# Reshaping a nanobody against a YCII-related protein

The target was a YCII-related domain-containing protein from Actinomycetes: MDDGAAHEPEEWVVLLHTPGPGVDGPIFGDPRFAHHRAFLQSMAERGWLVAAGPFGDAGAEGMTVLRVRGPGAAAEAKRLAEADQSVTQGLLTVRVRPWRVVSQAEPATS

The starting binder was a 112-residue nanobody: EVQLVESGGGLVQAGGSLRLSCVASGILSFGDFMAWYRQPPGNERDWVATIIGGWAYYADSVKGRFTVSRDNAKNTLYLQMNSLEPEDTATYYCWDFDEKIWGQGTLVTVSS

This is the structural model for those sequences.
Amino acid sequence: MDDGAAHEPEEWVVLLHTPGPGVDGPIFGDPRFAHHRAFLQSMAERGWLVAAGPFGDAGAEGMTVLRVRGPGAAAEAKRLAEADQSVTQGLLTVRVRPWRVVSQAEPATS
Amino acid sequence: EVQLVESGGGLVQAGGSLRLSCVASGILSFGDFMAWYRQPPGNERDWVATIIGGWAYYADSVKGRFTVSRDNAKNTLYLQMNSLEPEDTATYYCWDFDEKIWGQGTLVTVSS
């Protein structure tokens, strides 16, 4: 009998956000951005959120890095990201990309 | 009970300055995403500025004249308004994106 519960590998998923089609106003001035905040909070509660924020060189574009584990977790992360009400209501467009991490450093300590 | 309370509004001549404050009560701390909006008389509420972590974003109409900032020790959000114009006349509201709550507003009147 195989008693080796597989050690489930971590999978990394990057979410790339841009303003939705037809959005010509400032993203950070739209109260619906609160929906995106709620999505990020739910990722943090699941233990999946690594980092999120806007790009410093582009207006309303941003990136979220998730690290997930378990069967179907990457597919579930994609589903949840596409169901973010900021996305379904057209404020943001999301592209969900699996990310193969080749190099990773230890966090700095002091 | 969580509430946001704006203060610092008043009557000021064009070219003058005011500093608005927004104090949270009942909240353990402000969230990382806070904003200022304003509602001119007879008009819809317009966005003024948002602070996200340590970064601030401004509506074009106030860029260079207004500065949003926060003091975490005092649980207070500020809006420094310089070079005020009559078009800045409005009731100013703060907004917390995480709690999804508005303050009651503080009136700013800029006379020519």

Residues are numbered sequentially along each chain, without an antibody numbering scheme. Every structure and binding outcome here was computed, and none came from measurement.

The site on the target included Pro26 and Asp30 in loops, Pro54 in a strand, and the helical residues Phe28, Gly29, Pro31, Phe33, Ala34, Arg37 and Gln41. The binder's framework residue Trp47 and its CDR2 residues Thr50, Ile52 and Tyr57 gathered around target Phe28. Binder Thr50 and Tyr37 hydrogen-bonded to the backbone of target Phe28 and Gly29, respectively. In CDR3, Phe97 lay against target Pro31, Phe33 and Ala34, and Asp98 formed a salt bridge with target Arg37. The binder's own Phe33, in CDR1, touched target Phe33 and Arg37.

Each trial changed the template, meaning the best design so far, and was compared with it. All changes were to the binder.

## Trial 1: Glu32, Val50, Met52 and Phe98

Carrying glutamate in place of Asp32, valine in place of Thr50, methionine in place of Ile52 and phenylalanine in place of Asp98, the binder was predicted to be much weaker than the template. No reliable pose emerged. Valine lacks threonine's hydroxyl, and phenylalanine cannot form a salt bridge with target Arg37. Either loss could have mattered, but the changes were not separable.

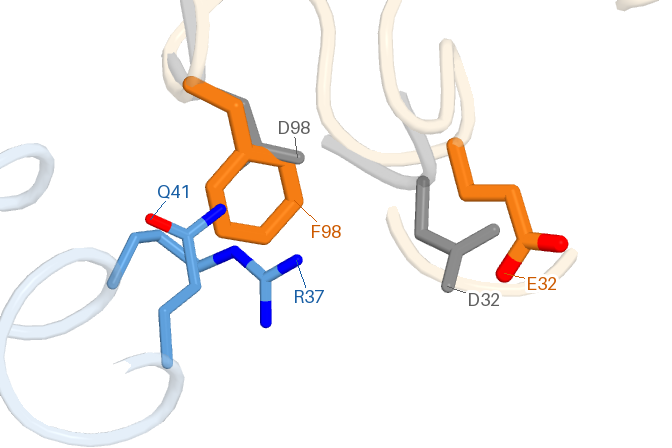
Phe98 and Glu32 on the template's pose near target Arg37 and Gln41, with old side chains gray, new ones orange and target residues blue. Dashes in these pictures mark polar contacts in a single prediction; the discussion ignores those that don't recur across predictions.

## Trial 2: Arg57

Arginine in place of Tyr57 was evaluated next, and the modelled binding was far weaker. The CDR2 tyrosine had rested against target Phe28, whereas the variant could not be placed with confidence. A flexible, charged side chain was probably a poor substitute for a ring beside that nonpolar group.

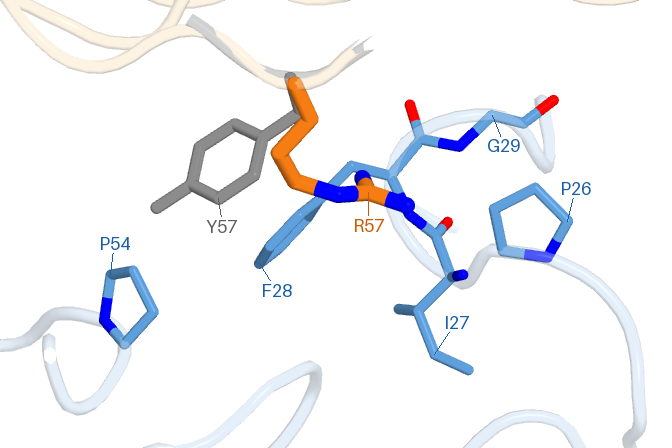
Arg57 on the template's pose, with target Pro26, Phe28 and Pro54.

## Trial 3: Tyr32, Phe50, Tyr95 and Leu97

When the binder took on tyrosine in place of Asp32, phenylalanine in place of Thr50, tyrosine in place of Trp95 and leucine in place of Phe97, its predicted engagement was severely impaired. Its position was uncertain. A bulky ring at 50 may have crowded target Phe28, and smaller residues at 95 and 97 may have left target Pro31 less covered.

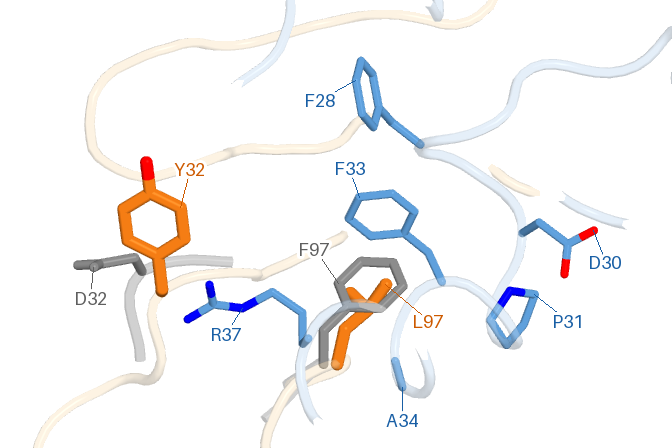
Leu97 and Tyr32 on the template's pose, with target Pro31, Phe33, Ala34 and Arg37.

## Trial 4: Asn98

Asparagine in place of Asp98 lowered the predicted affinity. The amide kept aspartate's size but offered target Arg37 a hydrogen bond instead of a salt bridge. Binder Asp32 picked up a salt bridge to that arginine, apparently without making up the difference.

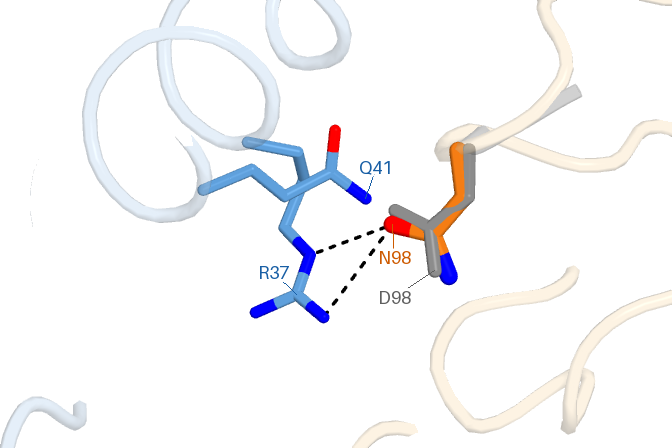
Asn98 with target Arg37 and Gln41.

## Trial 5: Val57

With valine in place of Tyr57, the binder was expected to be much weaker. Valine still touched target Phe28, and binder Trp55 gained contact with target Phe28 and Pro54, so the contacts alone did not explain the drop. Since arginine also fared badly here, the position probably needed tyrosine's broad ring.

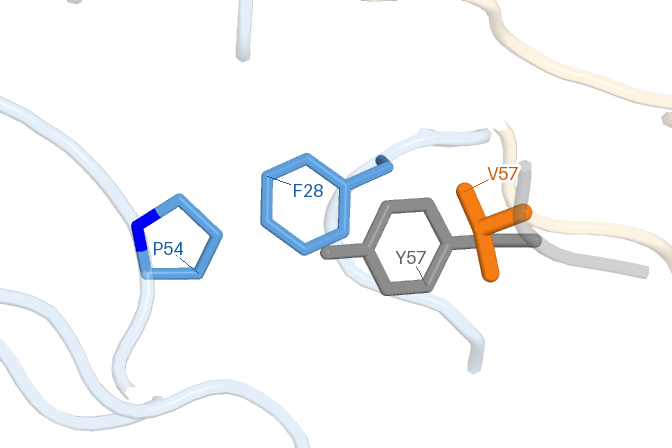
Val57 with target Phe28 and Pro54.

## Trial 6: Leu31, Leu52, Arg99 and Pro100

This trial evaluated leucine in place of Gly31, leucine in place of Ile52, arginine in place of Glu99 and proline in place of Lys100. The binder was predicted to bind more strongly, and it became the template, carrying all four changes forward.

Positions 31 and 99 made no lasting contact with the target before or after. Leu52 lay against target Phe28 as isoleucine had, while Pro100 only grazed target Ala34, against which lysine had packed. Binder Trp95 now settled onto target Pro31. Proline may have stiffened CDR3, or leucine's branching may have fitted better, but no single change could be credited.

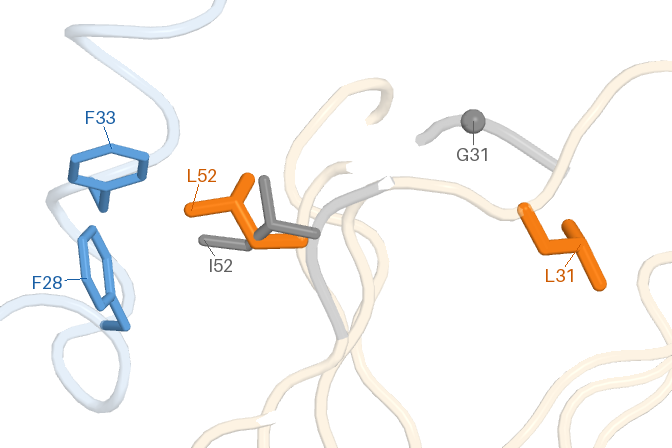
Leu52 and Leu31 with target Phe28 and Phe33.

## Trial 7: Ser50, Ser52, His57 and Gln97

Given serine in place of both Thr50 and Leu52, histidine in place of Tyr57 and glutamine in place of Phe97, the binder's modelled engagement was greatly impaired. No dependable pose was found. Together these changes stripped nonpolar surface from around target Phe28 and Pro31, a likely cause.

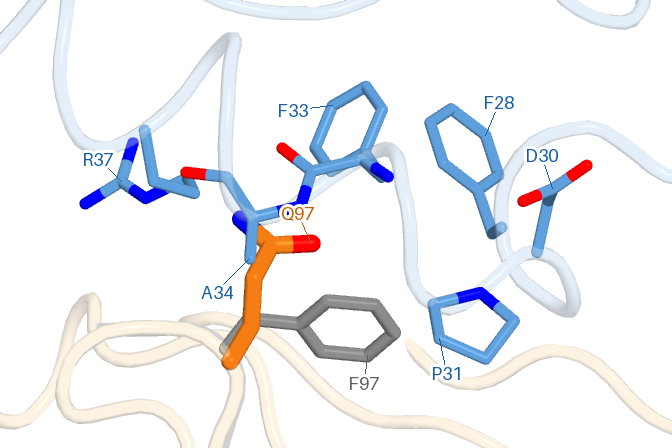
Gln97 on the template's pose, with target Pro31, Phe33 and Ala34.

## Trial 8: Leu33

Leucine in place of the binder's Phe33 reduced the computed affinity. In this template the phenylalanine packed against target Arg37. Leucine kept that contact and also reached target Phe33, so the contacts did not account for the result. Its branched shape may have fitted less well.

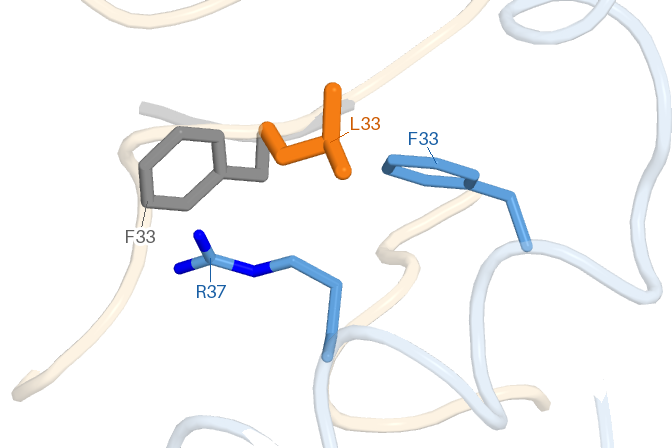
Leu33 with target Phe33 and Arg37.

## Trial 9: Arg98

Carrying arginine in place of Asp98, the binder was predicted to be weaker. The salt bridge gave way to two positive groups close together, although the new side chain did pack against target Arg37. Binder Phe33 gained target Leu40, but binder Tyr37, Trp95 and Phe97 all lost target Pro31. Repulsion may have shifted the binder off that proline.

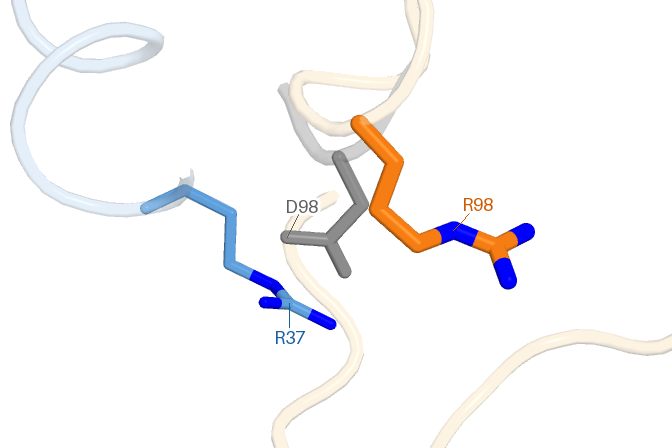
Arg98 with target Arg37.

## Trial 10: Tyr33, Asn52, Ile57 and Trp97

Tyrosine in place of Phe33, asparagine in place of Leu52, isoleucine in place of Tyr57 and tryptophan in place of Phe97 were evaluated together. Predicted binding was far weaker, with no trustworthy pose. Losing the ring beside target Phe28 was a plausible contributor, as isoleucine resembles the valine tried earlier at 57.

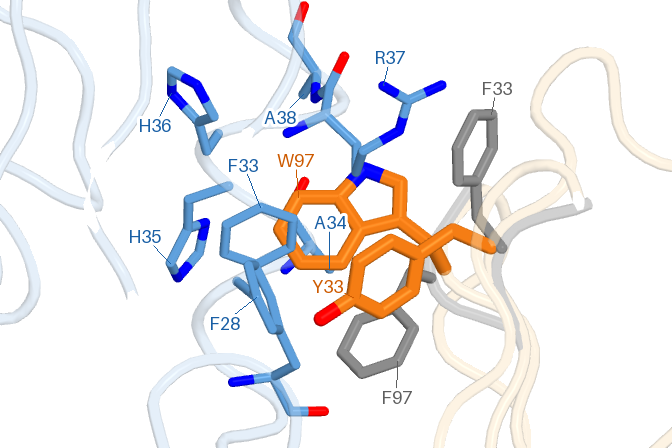
Trp97 and Tyr33 on the template's pose, with target Phe28, Phe33, Ala34 and Arg37.

## Trial 11: Asn32

When the binder took on asparagine in place of Asp32, its expected engagement was essentially preserved. Neither residue held a steady contact with the target, which probably made the charge at this CDR1 position dispensable. The template kept aspartate.

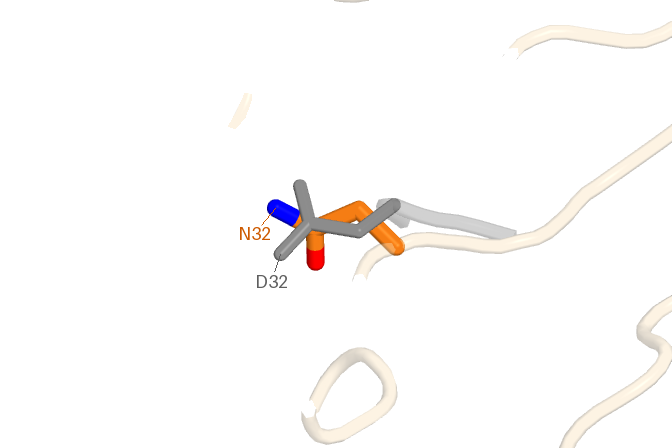
Asn32, with no target residue near enough to be drawn.

## Trial 12: Gln98

Glutamine in place of Asp98 left the predicted affinity about unchanged. The salt bridge disappeared, but glutamine packed against target Arg37, and binder Phe33 gained target Leu40. Its extra methylene may have allowed packing that the shorter asparagine could not supply, though asparagine was tried on an earlier template. The charge was apparently replaceable, but the template retained Asp98.

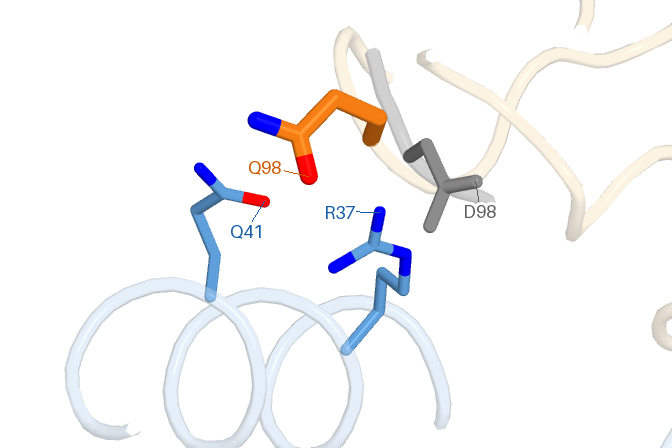
Gln98 with target Arg37 and Gln41.

## Trial 13: Pro33, Gly57, Asn98 and Ser100

With proline in place of Phe33, glycine in place of Tyr57, asparagine in place of Asp98 and serine in place of Pro100, the binder was predicted to be much weaker. Its placement was unreliable. It had given up a ring beside target Phe28 and both a ring and a charge beside target Arg37, so several losses may have combined.

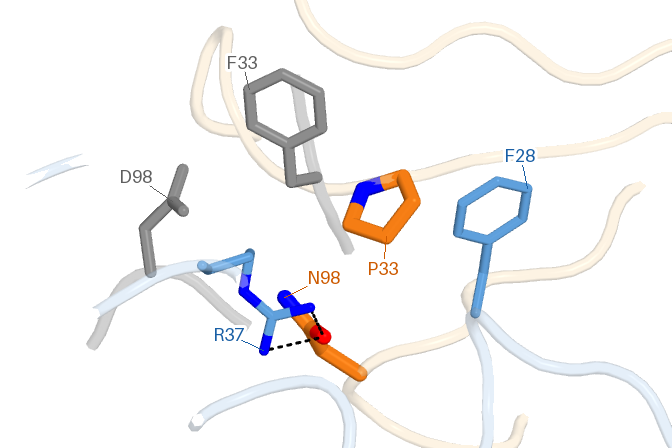
Pro33 and Asn98 with target Phe28 and Arg37.

## Trial 14: Ser50, Phe52, Trp97 and Ser98

Evaluated with serine in place of Thr50, phenylalanine in place of Leu52, tryptophan in place of Phe97 and serine in place of Asp98, the binder bound far more weakly in the prediction. The pose remained in doubt. Larger rings may have crowded target Phe28 and Pro31, while serine offered target Arg37 no charge and little surface.

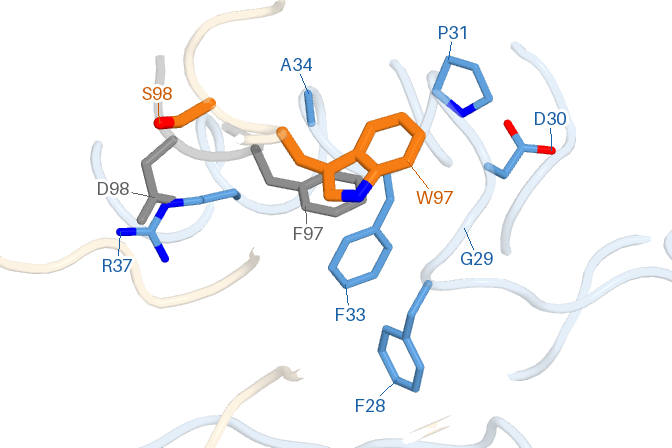
Trp97 and Ser98 with target Pro31, Phe33, Ala34 and Arg37.

## Trial 15: Leu33, Asp50, Phe52 and His97

Once the binder took on leucine in place of Phe33, aspartate in place of Thr50, phenylalanine in place of Leu52 and histidine in place of Phe97, its computed engagement was badly impaired. No clear binding mode emerged. Leu33 had already been unfavorable alone, and burying a carboxylate beside target Phe28 could have added to the cost.

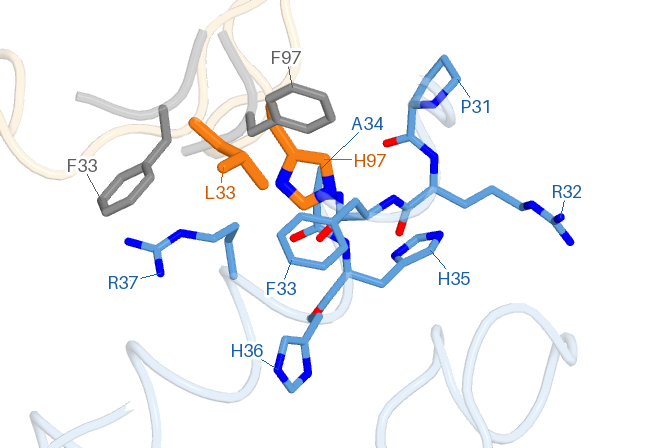
His97 and Leu33 on the template's pose, with target Pro31, Phe33, Ala34 and Arg37.

## Trial 16: Tyr98

Tyrosine in place of Asp98 sharply lowered the predicted affinity. The ring lay against target Arg37 and Gln41, but the salt bridge was gone, and binder Tyr37 and Phe97 lost target Pro31. Arginine had also disturbed contact with that proline, whereas glutamine had not, suggesting that large residues at 98 displaced the neighboring interface.

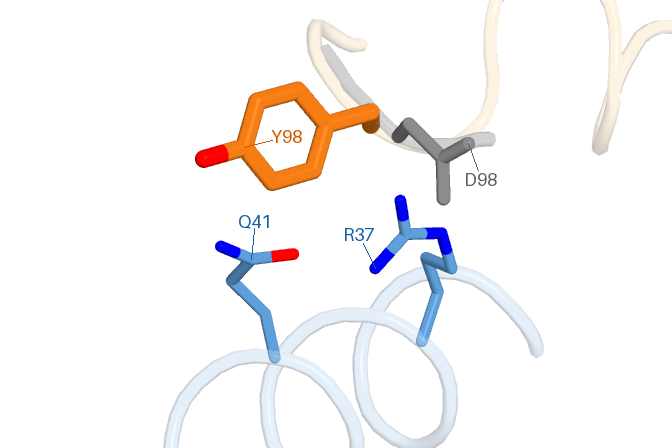
Tyr98 with target Arg37 and Gln41.

## Trial 17: Ser50, Glu52, Trp97 and Asp100

Carrying serine in place of Thr50, glutamate in place of Leu52, tryptophan in place of Phe97 and aspartate in place of Pro100, the binder was expected to be far weaker. It could not be positioned reliably. Glutamate put a charge where leucine had met target Phe28, a probable mismatch. Trp97 again accompanied a large drop but was never tested alone.

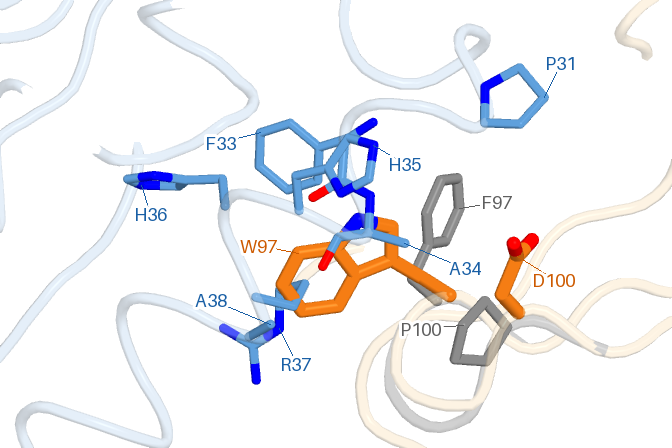
Trp97 and Asp100 with target Pro31, Phe33, Ala34 and Arg37.

## Trial 18: Met33

Methionine in place of the binder's Phe33 was evaluated, and the binder was predicted to bind more strongly. It became the template. Where phenylalanine had packed against target Arg37, methionine also lay against target Phe28 and Phe33. Leucine had reached target Phe33 without benefit, so the gain probably came from a flexible, unbranched chain extending to target Phe28.

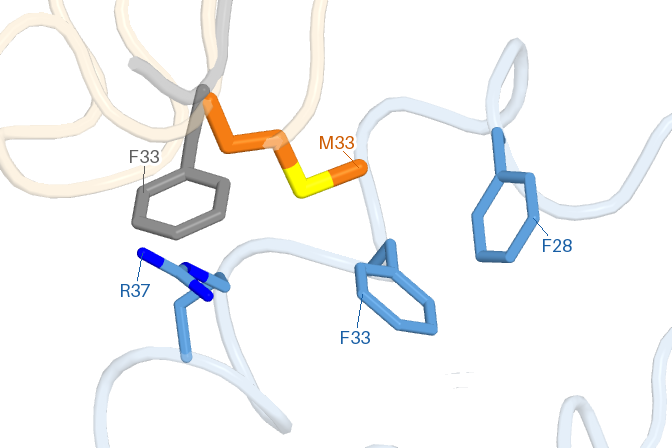
Met33 with target Phe28, Phe33 and Arg37.

## The resulting design

The best design combined Leu31, Met33, Leu52, Arg99 and Pro100. Its interface was modelled with confidence, and its predicted binding was far stronger than that of the starting nanobody.

Its sequence was: EVQLVESGGGLVQAGGSLRLSCVASGILSFLDMMAWYRQPPGNERDWVATILGGWAYYADSVKGRFTVSRDNAKNTLYLQMNSLEPEDTATYYCWDFDRPIWGQGTLVTVSS

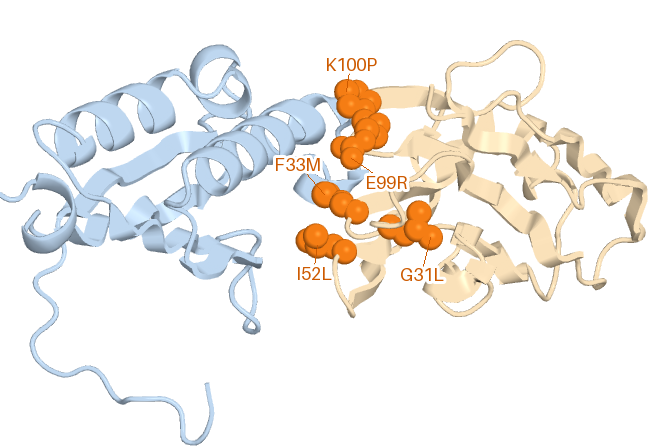
The final complex, with the target pale blue, the binder pale orange and the changed side chains as orange spheres.

## What this target wants from a binder

The predictions favored a largely nonpolar enclosure for target Phe28, built from binder Met33, Trp47, Thr50, Leu52 and Tyr57. Position 57 preferred its aromatic ring to arginine or valine, and position 33 preferred methionine to phenylalanine, with leucine behind both. The final model kept the hydrogen bonds from binder Thr50 and Tyr37 to the target backbone.

Target Pro31 was covered by the rings of binder Tyr37, Trp95 and Phe97. Designs that altered Thr50 or Phe97, or put polar residues at 52, all fared badly, although always alongside other changes.

Beside target Arg37, the predictions favored aspartate at binder position 98 and tolerated glutamine. They disfavored asparagine, the like charge of arginine and especially the bulk of tyrosine. A new contact was no guarantee of improvement, and changes that pulled the binder away from target Pro31 were best avoided.